Client: Which surface of the target does the binder cover?

Consultant: A largely helical face of an SCP2 sterol-binding domain-containing protein from Thermomonosporaceae, together with neighbouring loops. Every structure and outcome here is a computed prediction, and none comes from an assay.

Client: The target sequence is MTAPRPGEAVTAESVAMAFRTTYRPEAARGATVGYEVRMGDFTLRLQLTGGDLAVGAGPHPAPDPVIERLADQGVHALMTGAKTPDQALADGTVRVEGDPGLLHRFVETFRF

The starting design, a 75-residue minibinder, is MHLTKREKQVKKVGKEKFPNASEKEINDFVEFVIGLEKAIKKGMSSEDFVEEFAKKNPEKLGKPVLVRIEALKVL

Computed backbone of the complex, before any changes:
Amino acid sequence: MTAPRPGEAVTAESVAMAFRTTYRPEAARGATVGYEVRMGDFTLRLQLTGGDLAVGAGPHPAPDPVIERLADQGVHALMTGAKTPDQALADGTVRVEGDPGLLHRFVETFRF
Amino acid sequence: MHLTKREKQVKKVGKEKFPNASEKEINDFVEFVIGLEKAIKKGMSSEDFVEEFAKKNPEKLGKPVLVRIEALKVL
């Protein structure tokens, strides 16, 4: 058995660490944004508050936006710039509930 | 040695997530993360960077680096 990946706490912790290492506080510009990021088998909440980032496992209590990864490595494509937010929304790479302008902020904030 | 602002941020995250990791393992983690960022800026794929890093630096594949590699596969 290879290491457990989808649906495991270890997988969620590794993705949470990826968001913390890519976080660019200057790009957050002091905004307050509560992201819920659905990765299929697990969900993370990313809370931006005044330049601080808090990352937790599980749903956000009052998210805007909810970002759902639909394609394999769809969030990776956004974070590397391989797809723009508009491209990723148009081709089904991700789905957004709430303000899609906050997806544009997401890729500015969490970029490789 | 003076660390850049990015290196300090990444090191802090590594220490928080892997409190039992050695100083070497944390330094390797920082090297991997920063190297990945530089490689992507130059147009290299993350997959190619990971393959090259692992091939050239097998002794640097401690738990923090391996966990970070796993995140790339899931995102």
């Amino acid at each position: 058995m290879t290491a457990p990946r989808p649906g495991e706490a270890v997988t969620a912790e590794s993705v949470a660490m990826a968001f913390r290492t890519t976080y660019r506080p200057e790009a957050a510009r002091g905004a307050t944004v509560g992201y819920e990021v659905r990765m299929g088998d697990f969900t993370l909440r990313l809370q931006l508050t005044g330049g601080d980032l808090a990352v937790g496992a599980g749903p956000h209590p009052a998210p805007d936006p909810v970002i759902e990864r639909l394609a394999d490595q769809g969030v990776h494509a956004l974070m590397t710039g391989a797809k723009t937010p508009d491209q990723a929304l148009a081709d089904g790479t991700v789905r957004v509930e709430g303000d899609p302008g906050l997806l544009h902020r997401f890729v500015e904030t969490f970029r490789f | 040695m003076h660390l850049t602002k990015r290196e300090k941020q990444v090191k802090k995250v590594g220490k928080e997530k892997f409190p039992n990791a050695s100083e070497k393992e944390i330094n390797d983690f920082v090297e991997f993360v920063i190297g990945l960022e530089k490689a992507i800026k130059k147009g290299m794929s993350s997959e190619d960077f990971v393959e090259e890093f692992a091939k050239k630096n097998p002794e640097k594949l401690g738990k923090p680096v391996l966990v970070r590699i796993e995140a790339l596969k899931v995102l």

What does the binder's Leu75→Tyr do?

Consultant: Leu75, the last residue, sits among the target's Val15, Phe19, Val75, His76 and Met79, with backbone hydrogen bonds to Val75 and His76. The variant ranks level with the start, which remains the baseline. Tyrosine adds the target's Ala18 and Phe112 and bonds to Phe19's backbone, but loses the His76 bond, so gains and losses may cancel.

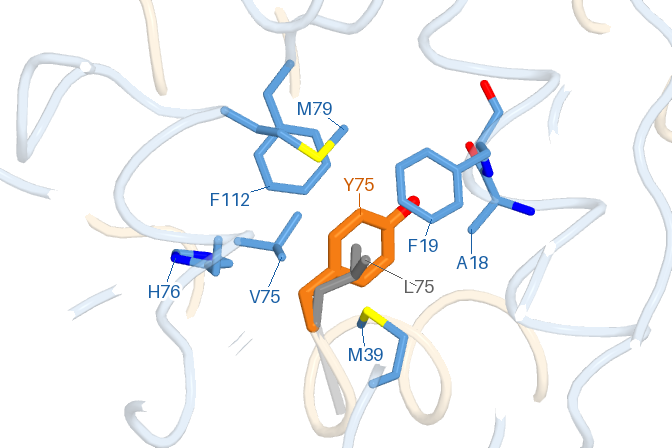
Leu75→Tyr near the target's Phe19, Val75 and His76, with the old side chain gray, the new one orange and target residues blue. Throughout, dashed lines are the polar contacts of just the one model drawn; some don't hold up in repeat predictions, and the text doesn't count them.

Client: And Glu16→Tyr, in the binder's first helix?

Consultant: Glu16 forms a salt bridge with the target's Arg20. This variant ranks lower. Tyrosine only grazes Arg20, and the binder's Gln9 loses its bond to that residue's backbone. Removing the charge pair is the likely cost.

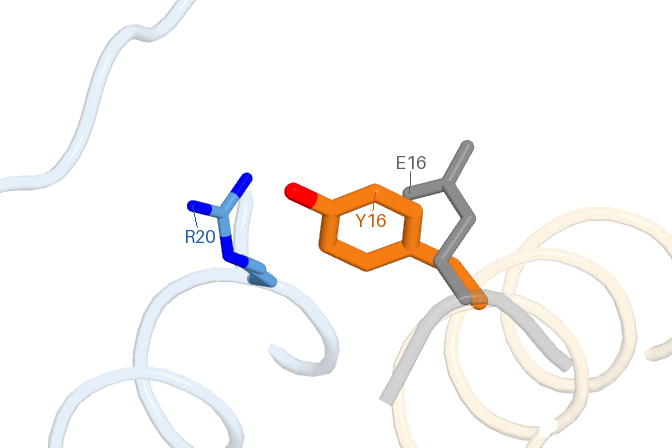
Glu16→Tyr beside the target's Arg20.

Client: What about Ser46→Gly?

Consultant: Ser46, in the third helix, hydrogen-bonds to the target's His76. The design ranks lower with glycine, which makes no lasting contact. The missing hydroxyl probably matters, and glycine may also loosen the helix.

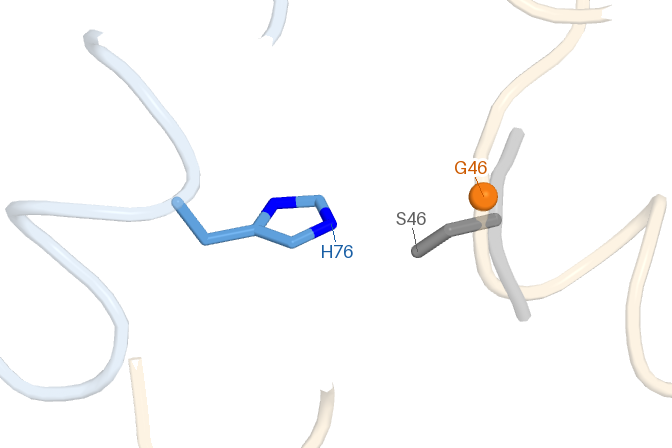
Ser46→Gly beside the target's His76.

Client: How does Lys17→Ser fare?

Consultant: Lys17, in the first helix, lies against the target's Met17. The variant ranks higher and becomes the baseline. Serine still touches Met17, while contacts shift at the binder's tail, where Leu75 gains the target's Phe112 and loses Val15. The contacts offer no clear explanation, though removing a positive charge near the target's Arg20 might help.

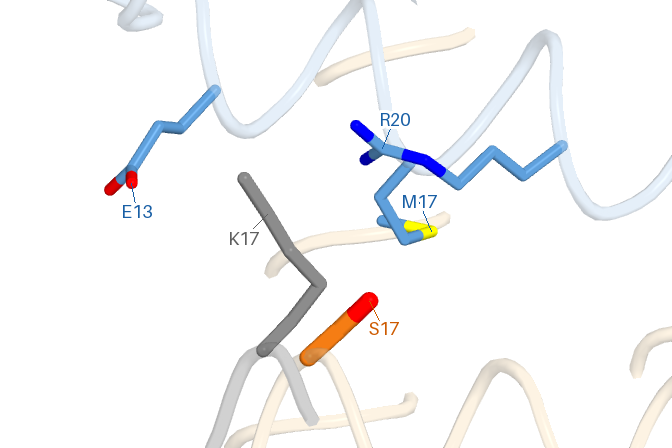
Lys17→Ser with the target's Glu13, Met17 and Arg20.

Client: What does Leu75→Tyr do on this baseline?

Consultant: Leu75 now touches the target's Phe19, Val75, His76 and Phe112, with both backbone bonds in place. This time tyrosine ranks lower. It reaches more of the pocket and bonds to the backbone of the target's Ala18 and Phe19, but again gives up the His76 bond. Extra contacts need not mean a better fit, and one change can fare differently in different backgrounds.

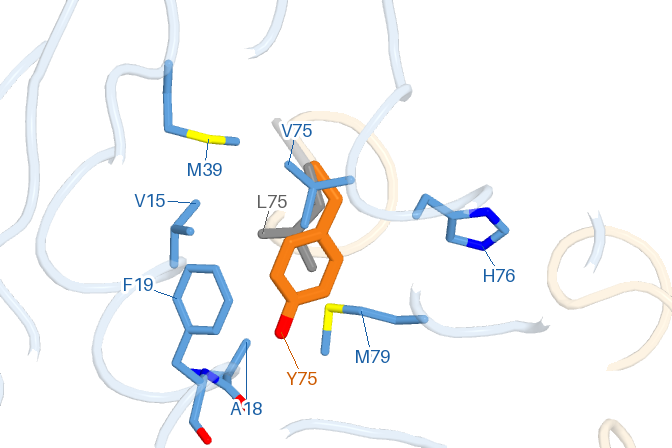
Leu75→Tyr among the target's Ala18, Phe19, Val75 and His76.

Client: And Ala71→Val, in the fourth helix?

Consultant: Ala71 lightly brushes the target's Val10, Ser14, Val15 and Ala18. The ranking holds steady, so alanine stays. Valine settles against Ser14 and Val15, but the binder's Val67 and Val74 lose their respective contacts with those residues. The extra bulk seems merely to redistribute the packing.

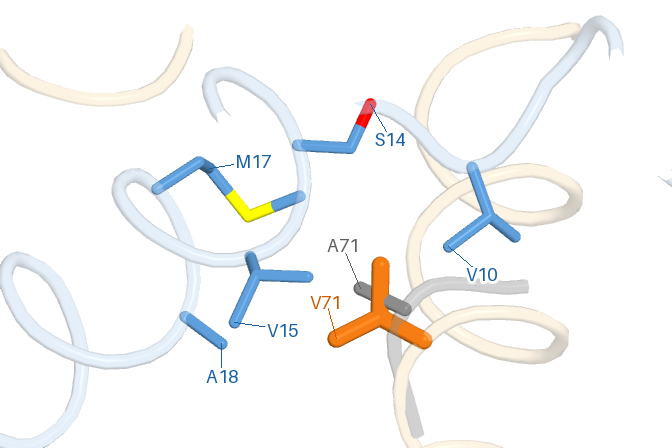
Ala71→Val near the target's Ser14, Val15 and Ala18.

Client: What about going smaller, with Ala71→Gly?

Consultant: That removes the methyl group facing the same patch, and the variant ranks lower. Glycine makes a backbone hydrogen bond to the target's Ser14, while the binder's Leu75 loses touch with Phe112. A side chain here probably helps fill the gap or steady the helix.

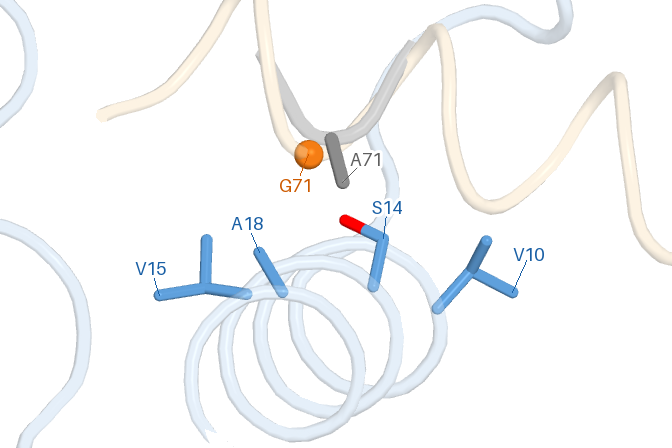
Ala71→Gly near the target's Val10, Ser14, Val15 and Ala18.

Client: How about Gln9→Ser?

Consultant: Gln9, in the first helix, hydrogen-bonds to the backbone of the target's Tyr23. There is no real difference in rank, and glutamine stays. The shorter serine falls out of regular contact, which suggests that this bond contributes little.

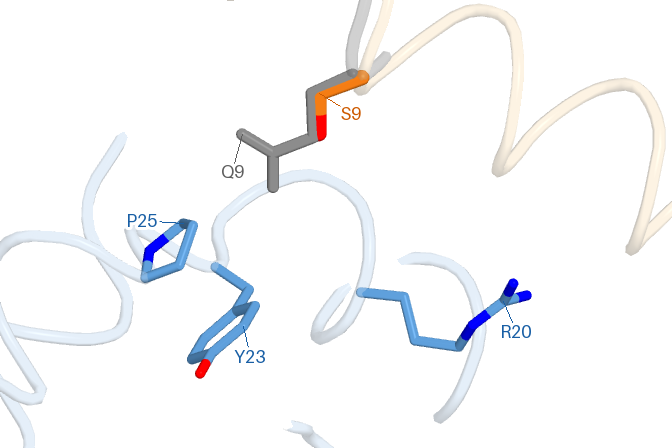
Gln9→Ser with the target's Arg20, Tyr23 and Pro25.

Client: And Leu75→His?

Consultant: Again the leucine starts against the target's Phe19, Val75, His76 and Phe112. Histidine ranks lower. It picks up Val15 and Met79 but loses both phenylalanines and the backbone bond to His76. A polar ring probably suits this oily pocket less well than leucine does.

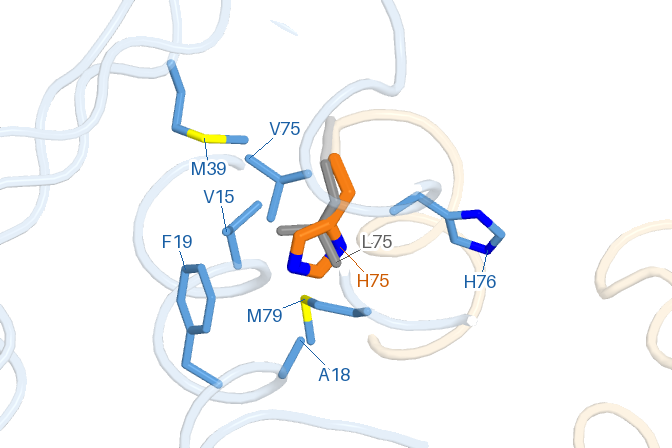
Leu75→His among the target's Val15, Phe19, His76 and Met79.

Client: What happens with Phe18→Met?

Consultant: Phe18, in the loop after the first helix, rests on the target's Met17. The variant ranks alongside the baseline and is not kept. Methionine has no persistent contact with the target, so this touch appears dispensable.

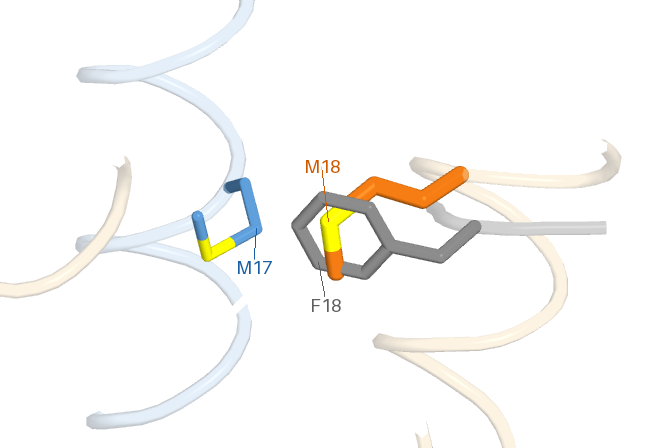
Phe18→Met beside the target's Met17.

Client: And Glu70→Leu?

Consultant: Glu70, in the fourth helix, touches the target's Val10. The rank is essentially unchanged, so glutamate remains. Leucine keeps Val10 and adds the target's Pro4, while the binder's Val74 loses Val10. Extra hydrophobic surface at this edge seems to bring no net gain.

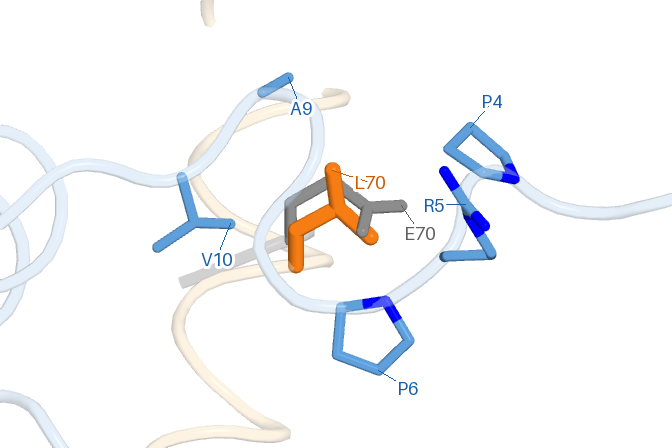
Glu70→Leu near the target's Pro4 and Val10.

Client: What about Phe18→Leu?

Consultant: This replaces the same ring on the target's Met17, and it ranks lower. Leucine keeps that contact, although the binder's Leu75 loses the target's Phe112. Since methionine gave up Met17 at no cost, that contact cannot explain the result. Branched leucine may fit the binder's own loop poorly.

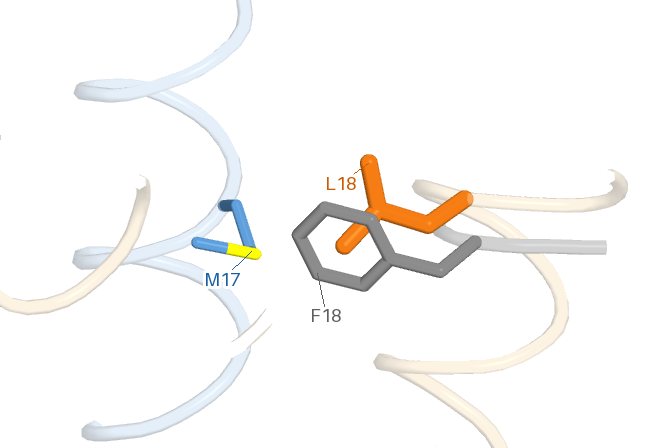
Phe18→Leu beside the target's Met17.

Client: How does Arg68→Met do?

Consultant: Arg68, in the fourth helix, lies across the target's Met17 and Ala18 and hydrogen-bonds to Thr21. Methionine ranks higher and joins Ser17 in the baseline. It nestles against the target's Ala18, Thr21 and Phe112, while the binder's Val67 gains contact with Met17. This patch is mostly nonpolar, so a flexible, uncharged chain probably fits better than a partly buried charge, even without the hydrogen bond.

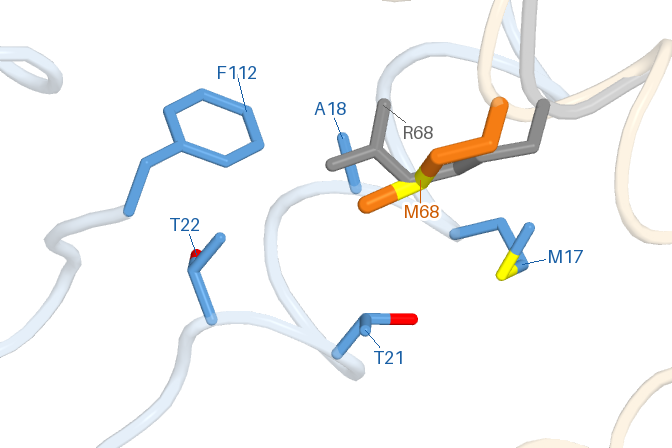
Arg68→Met with the target's Met17, Ala18, Thr21 and Phe112.

Client: And next door, Val67→Glu?

Consultant: Val67 touches the target's Ser14 and Met17. The variant ranks higher, so Glu67 is carried forward too. Glutamate trades that packing for a hydrogen bond to Ser14. A carboxylate is a good partner for a serine hydroxyl, which plausibly accounts for the gain.

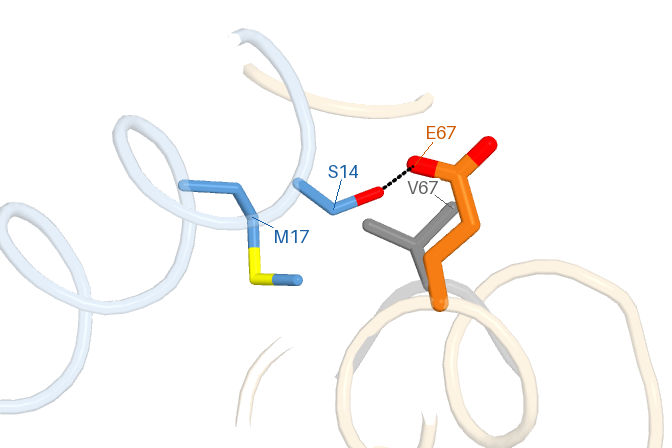
Val67→Glu with the target's Ser14 and Met17.

Client: What about Ser17→Asp?

Consultant: In this baseline, the binder's Ser17 only skims the target's Met17. Aspartate ranks neither higher nor lower, and serine stays. It touches Met17 and forms a salt bridge with the target's Arg20, but the cost of shedding water may offset that attraction. Both small residues seem acceptable here.

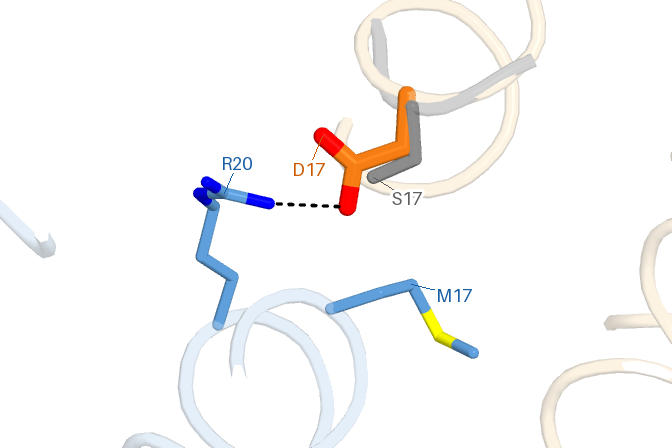
Ser17→Asp with the target's Met17 and Arg20.

Client: And Leu72→Arg?

Consultant: Leu72, in the fourth helix, contacts the target's His76 and Phe112, and its backbone bonds to Gln73. The variant roughly ties with the baseline, which stands. Arginine meets those residues only faintly, but contacts appear elsewhere, including a bond from the binder's Arg6 to the target's Tyr23 backbone. These may compensate.

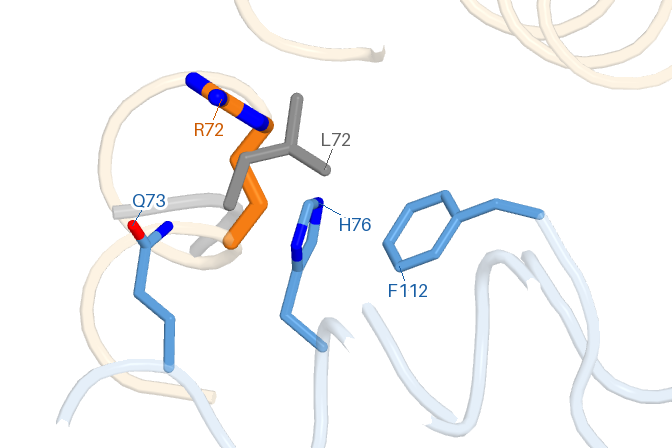
Leu72→Arg with the target's Gln73, His76 and Phe112.

Client: What does Gln9→Val do?

Consultant: Gln9 bonds to the backbone of the target's Tyr23 and now also touches Pro25. Again the ranking hardly moves, and the change is left out. Valine holds neither contact, though the binder's Val10 gains the target's Thr21. As with serine, the glutamine seems optional.

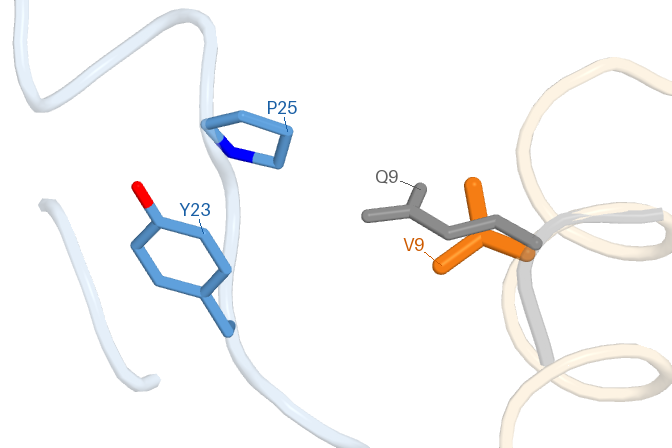
Gln9→Val near the target's Tyr23 and Pro25.

Client: Which design is best overall?

Consultant: The one with Lys17→Ser + Val67→Glu + Arg68→Met. It ranks far higher than the start, and its interface is predicted with confidence.

Its sequence is MHLTKREKQVKKVGKESFPNASEKEINDFVEFVIGLEKAIKKGMSSEDFVEEFAKKNPEKLGKPVLEMIEALKVL

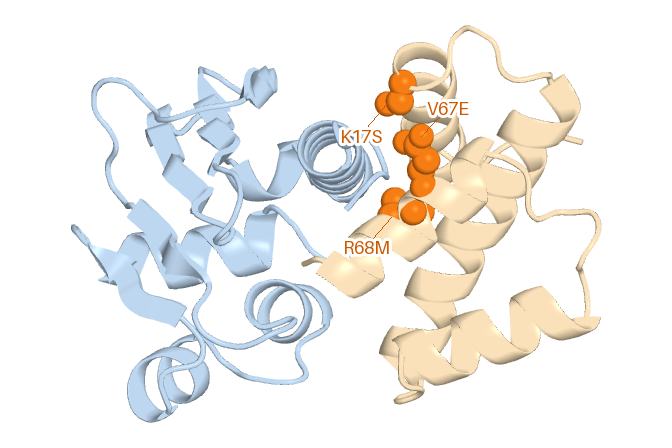
The final complex, with the target pale blue, the binder pale orange and the side chains that differ from the start as orange spheres.

Client: So what does this target want from a binder?

Consultant: The predictions favor a nonpolar centre with well-placed polar partners around it. The binder's fourth helix and tail carry much of the interface: methionine at 68 against the target's Ala18, Thr21 and Phe112, alanine or valine at 71, and leucine at 75 in the pocket by Phe19 and His76. The binder's Val13, Phe29, Ile40 and Val74 also make nonpolar contacts, though no variant tests them.

Around that centre, they favor glutamate at binder position 67 for the target's Ser14, serine at 46 for His76, and a small polar residue at 17. Glutamate at 16 is preferred to tyrosine, although its salt bridge does not feature in the final model. Positions 9, 70 and 72 tolerate the changes tried.

They argue against glycine at 46 or 71, leucine at 18, tyrosine or histidine at 75, and long positive side chains at 17 or 68. An added contact does not by itself improve predicted binding.